# Fitting a minibinder to an acidic face of HigA

The target, a bacterial addiction module antidote protein of the HigA family, presents a mixed surface: a row of acidic side chains beside aliphatic and aromatic ones, bordered by loops. A binder must cover the greasy parts without stranding charges away from water.

Target sequence: MTDQLPNIHPGEILFEDFIEPLGLTKNALANAIGVPATRIGEITRGARAITADTDIRLSRFLGTSEGYWLRLQNAYDLEQARRRGRYDGIRPRAA

Starting binder, a helical protein of 85 residues: MSRAGYRLLRLIRSLPEIPKEVFLEAFRRLMEELRGASREELEEVADEVFRILRENPSLQEAVREDPDLAREIYEAFRELVEEKQ

All structures and binding outcomes here are computational predictions, not laboratory measurements. Each mutant is made from the best design so far, the incumbent, and compared with it. Residues belong to the binder unless marked as the target's.

## 1. E17→D/E21→G/V22→G

E17, ending helix 1, makes a backbone hydrogen bond with target S65, lies against target Y68 and forms a salt bridge with target R71. In helix 2, E21 has no lasting contact, while V22 touches target F18 and L22. The predicted effect on binding is severely detrimental. No reliable pose emerges. The glycines may loosen the helix and remove packing, but this mutant cannot separate the causes.

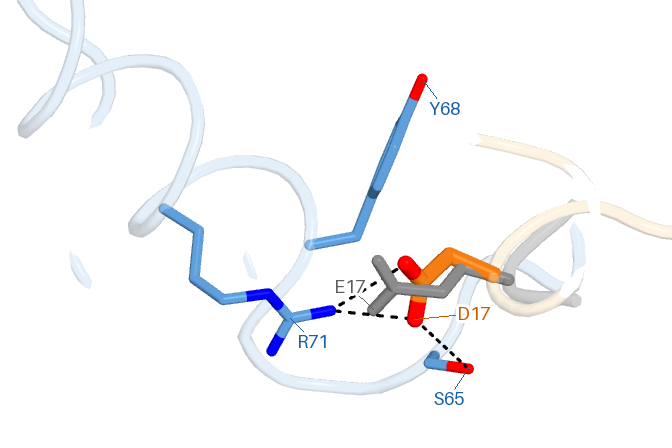
E17→D, with the old side chain gray, the new one orange, and target S65, Y68 and R71 blue. In every panel, a dashed line is a polar contact in that particular model; the text follows the consensus of the predictions, so the two can differ.

## 2. Y6→R/V49→I/L59→A

Y6, in helix 1, covers target L5, P6 and I8; V49 and L59, in helices 3 and 4, lie outside the interface. Together these substitutions are predicted to weaken binding. R6 only grazes target L5, suggesting that a charge suits this greasy loop poorly, although the other substitutions may contribute.

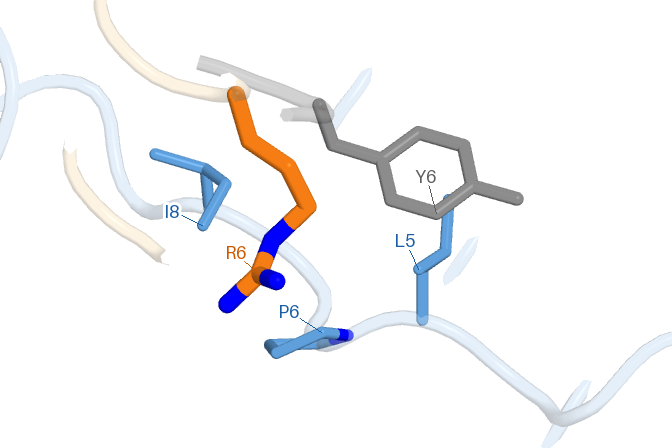
Y6→R beside target L5, P6 and I8.

## 3. R29→E

R29, in helix 2, pairs with target D17 and hydrogen-bonds to the backbone of target E16. This mutant is expected to bind less tightly than the incumbent. E29 touches target P21 but sits near target E20, so repulsion between acids is a likely cause.

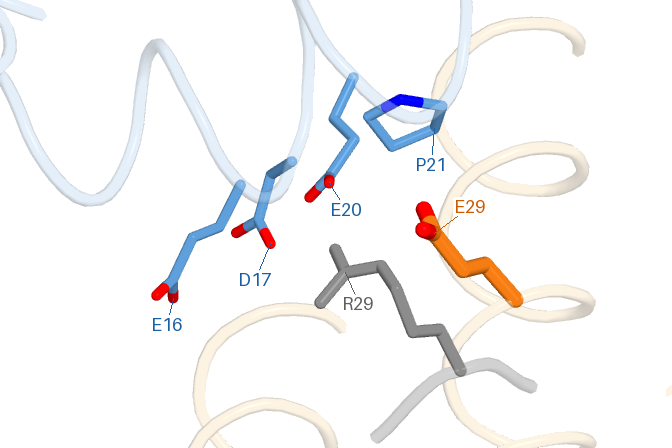
R29→E with target E16, D17, E20 and P21.

## 4. R3→N

R3, early in helix 1, forms salt bridges with target E12 and E16. Predicted binding moves sharply downward. N3 finds no stable partner, and R7 loses its bridge to target D17, though R10 gains one. A short, neutral amide apparently cannot replace arginine's reach and charge.

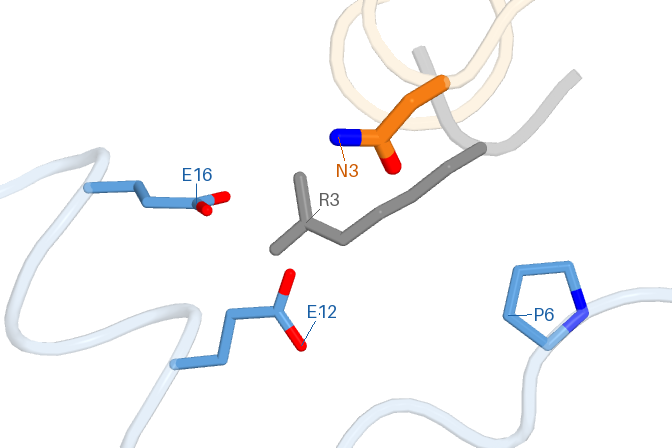
R3→N near target P6, E12 and E16.

## 5. E17→F

An aromatic ring replaces the acid that meets target S65, Y68 and R71. The computed effect is strongly detrimental. F17 keeps the backbone hydrogen bond and the packing but loses the salt bridge, which points to the importance of the charge.

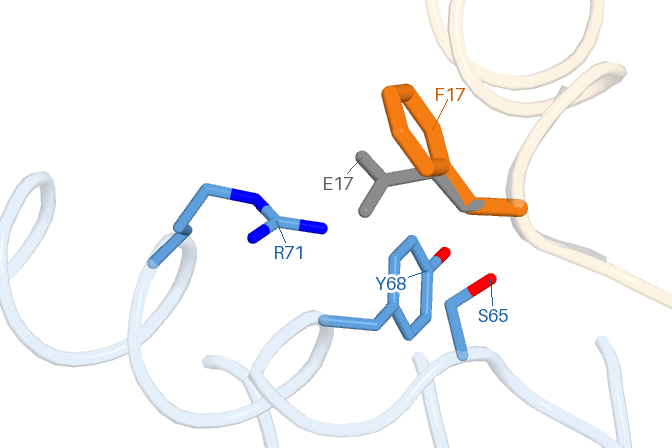
E17→F with target S65, Y68 and R71.

## 6. R7→I

R7, in helix 1, lies across target I8 and I13 and pairs with target E16 and D17. The substitution weakens modelled binding greatly. The pose shifts, leaving I7 against target E16 alone. R10 takes over both salt bridges without rescuing the design, so position 7 probably needs packing and charge together.

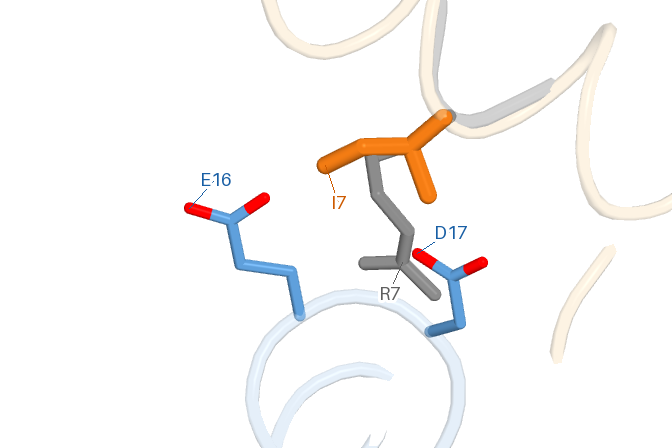
R7→I near target E16 and D17, with the old binder laid onto the new pose.

## 7. E32→R

E32, in helix 2, makes no persistent contact with the target. This mutant is expected to bind more tightly, and it becomes the incumbent. R32 has no partner either, though R3 now touches target P6. Direct contacts do not explain the gain; a more positive binder may simply suit the acidic surface.

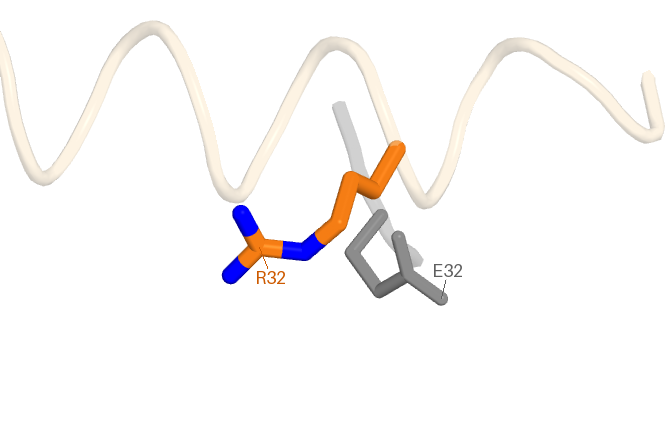
E32→R, with no target residue close enough to draw.

## 8. S2→F/E17→S/P19→H

S2, near the N terminus, brushes target L5. E17 holds target S65, Y68 and R71, and P19, in the loop after helix 1, rests on target G63. The direction of predicted binding is steeply downward. With no dependable pose to inspect, the lost charge and an altered loop are only plausible causes.

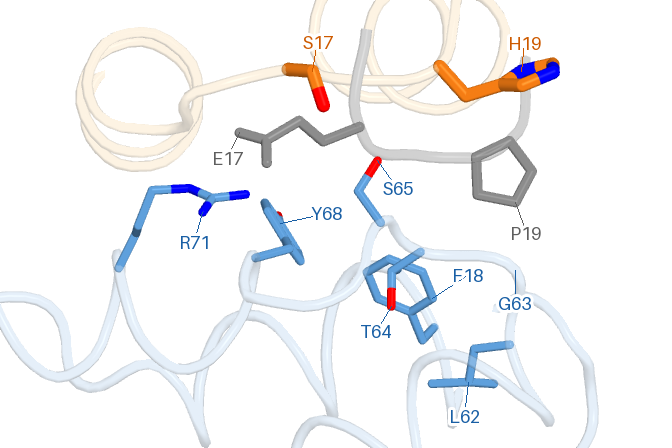
E17→S/P19→H laid onto the earlier pose, near target G63, S65, Y68 and R71.

## 9. E17→D

The acid facing target S65, Y68 and R71 is shortened by one carbon, this time alone. The predicted effect is neutral, and the incumbent stays. D17 retains these contacts, including the salt bridge, and adds a hydrogen bond to target S65. Either acid seems to serve, which casts suspicion on the glycines in mutant 1.

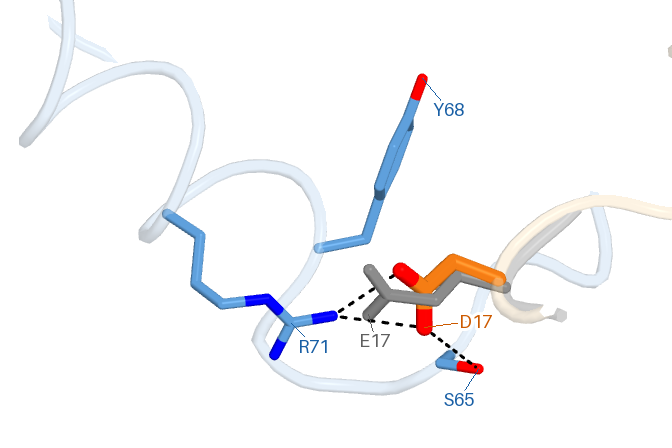
E17→D beside target S65, Y68 and R71.

## 10. P19→E

The loop proline resting on target G63 becomes an acid. This substitution is predicted to weaken binding drastically. The binder no longer has a well-defined placement. Proline restricts its own backbone, so it may hold the neighboring E17 and I18 in position.

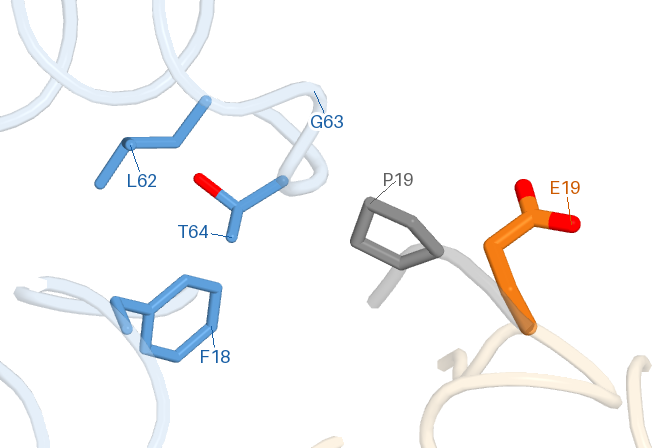
P19→E laid onto the earlier pose, near target F18, L62, G63 and T64.

## 11. R3→K/R10→S/V22→K

R3 contacts target P6, E12 and E16; R10, in helix 1, skims target I8, L72 and A75; V22 meets target F18. This mutant is expected to bind far less tightly than the incumbent. K3 bridges only to target E12, and S10 makes little contact. K22 still touches target F18 and reaches the backbone of target D17, but I18 loses its contact with target F18. Lysine may disturb that hydrophobic cluster, though no substitution is isolated.

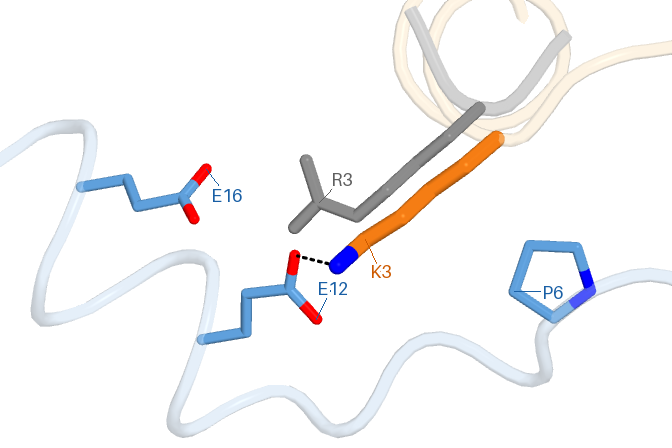
R3→K with target P6, E12 and E16.

## 12. E17→L

Leucine replaces the glutamate held against target S65, Y68 and R71. Computed binding goes down. The pose shifts, placing L17 against target L5, I8 and E79. As with phenylalanine, hydrophobic contact seems unable to make up for the missing acid.

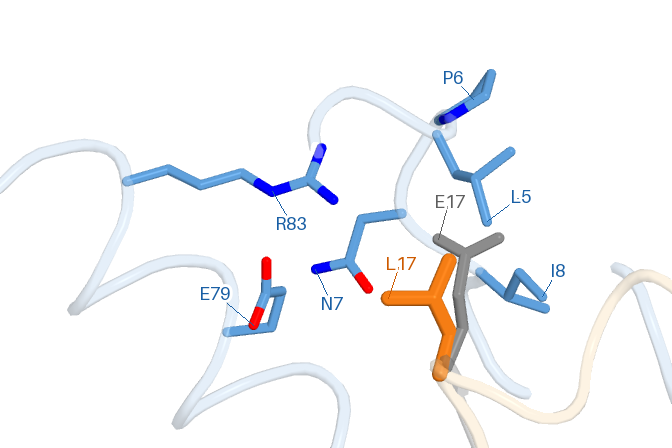
E17→L near target L5, I8 and E79, with the old binder laid onto the new pose.

## 13. S14→R

S14, in helix 1, sits against target Y68. The modelled effect is highly detrimental. No trustworthy pose results, perhaps because arginine is too bulky for the space beside that ring.

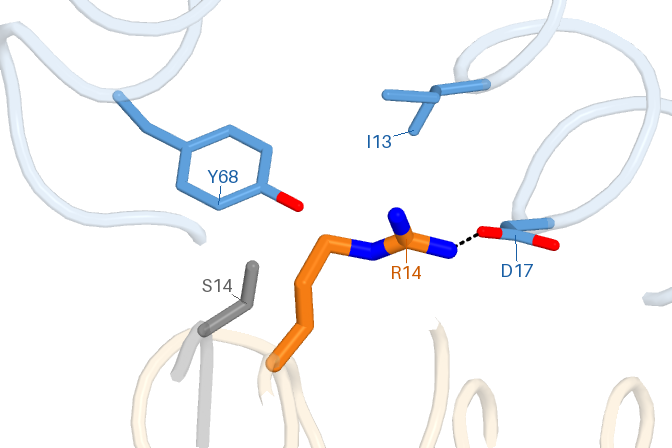
S14→R with target I13, D17 and Y68.

## 14. Y6→V

In the incumbent, Y6 touches target L5 and I8. The substitution strengthens predicted binding and is carried forward with E32→R. V6 meets target L5 and P6. R3 gains contact with target I8 but loses its bridge to target E16, while R7 gains one to target E12. A compact hydrophobic residue may let helix 1 settle better against the loop.

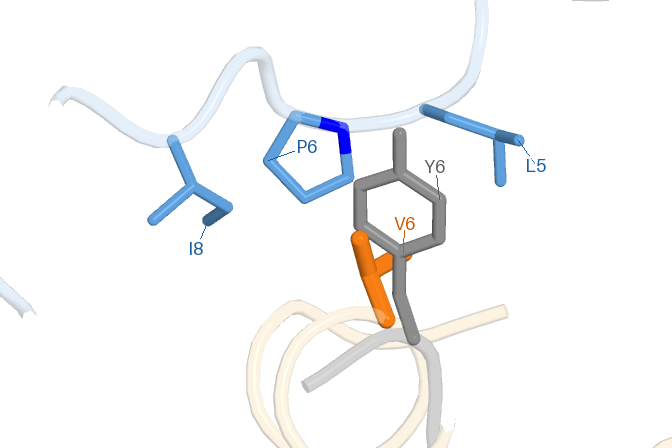
Y6→V beside target L5, P6 and I8.

## 15. R10→L/E25→A/R29→S

R10 now hydrogen-bonds to the backbone of target I8. E25, in helix 2, grazes target P21, and R29 engages target E16 and D17. This mutant is expected to bind more tightly, and all three substitutions are kept. L10 lies against target I8, A25 lightly touches target P21 and L22, and S29 meets target P21. V6 and R7 also gain packing, although R7 loses its bridge to target E16. Added packing and one fewer acid may outweigh the lost polar bonds, but the credit belongs to the set.

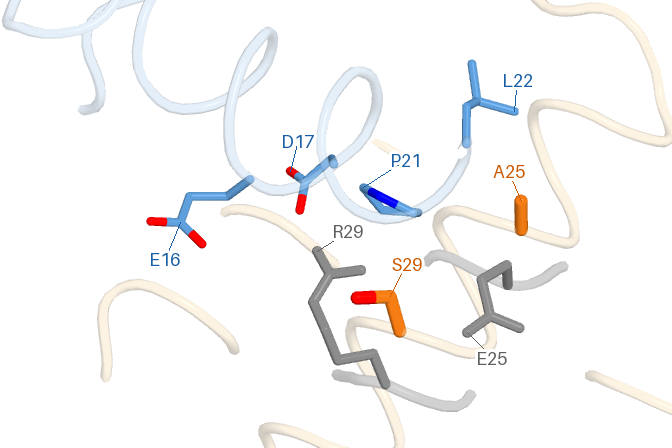
E25→A/R29→S with target E16, D17, P21 and L22.

## 16. P19→A

P19, still resting on target G63, is exchanged for a small, uncharged residue. Predicted binding falls steeply, and the incumbent stays. A19 scarcely reaches target G63. Since alanine and glutamate both fare badly, proline's shape and rigidity are probably what matter.

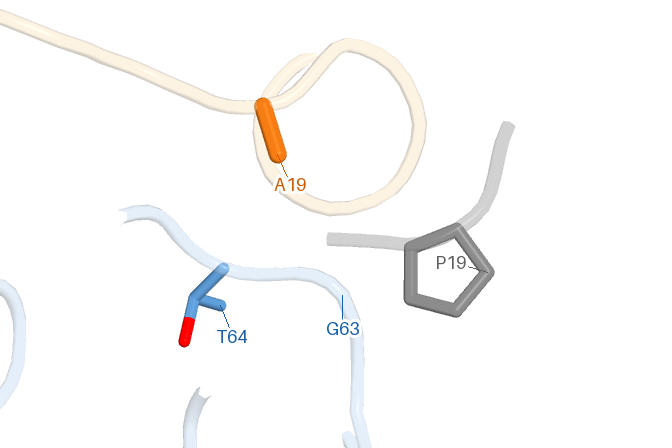
P19→A near target G63 and T64, with the old binder laid onto the new pose.

## What this target wants from a binder

The best design is mutant 15, which carries Y6→V/R10→L/E25→A/R29→S/E32→R and is predicted to bind far better than the start.

Final sequence: MSRAGVRLLLLIRSLPEIPKEVFLAAFRSLMRELRGASREELEEVADEVFRILRENPSLQEAVREDPDLAREIYEAFRELVEEKQ

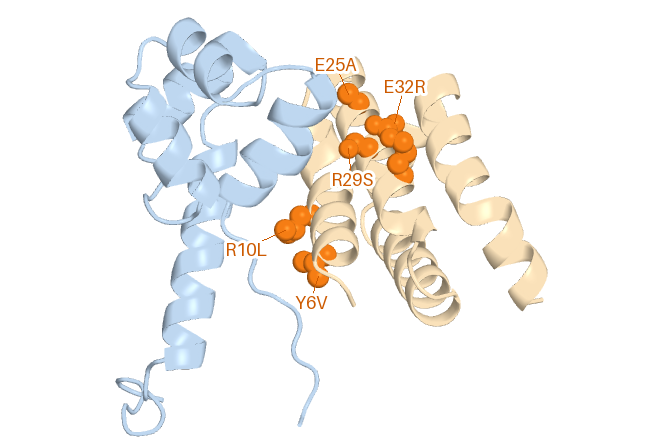
The final complex, with the target pale blue, the binder pale orange and the side chains that differ from the start as orange spheres.

The predictions favor charged anchors at both ends of helix 1: arginines at positions 3 and 7 facing target E12 and its acidic neighbors, and glutamate or aspartate at 17 facing target R71. Between them, they favor a compact hydrophobic residue at 6 and a small one at 14. Beyond the helix, they favor proline at 19, with nonpolar I18 and V22 covering target F18. Leucine at 10 and small residues at 25 and 29 are favored as a group, and arginine is preferred to glutamate at 32.

The same predictions argue against removing the anchoring charges, replacing the proline, crowding position 14 or putting an acid at 29. Less certainly, because they appear only in combinations, they also disfavor glycines in helix 2 and positive charges at 6 and 22.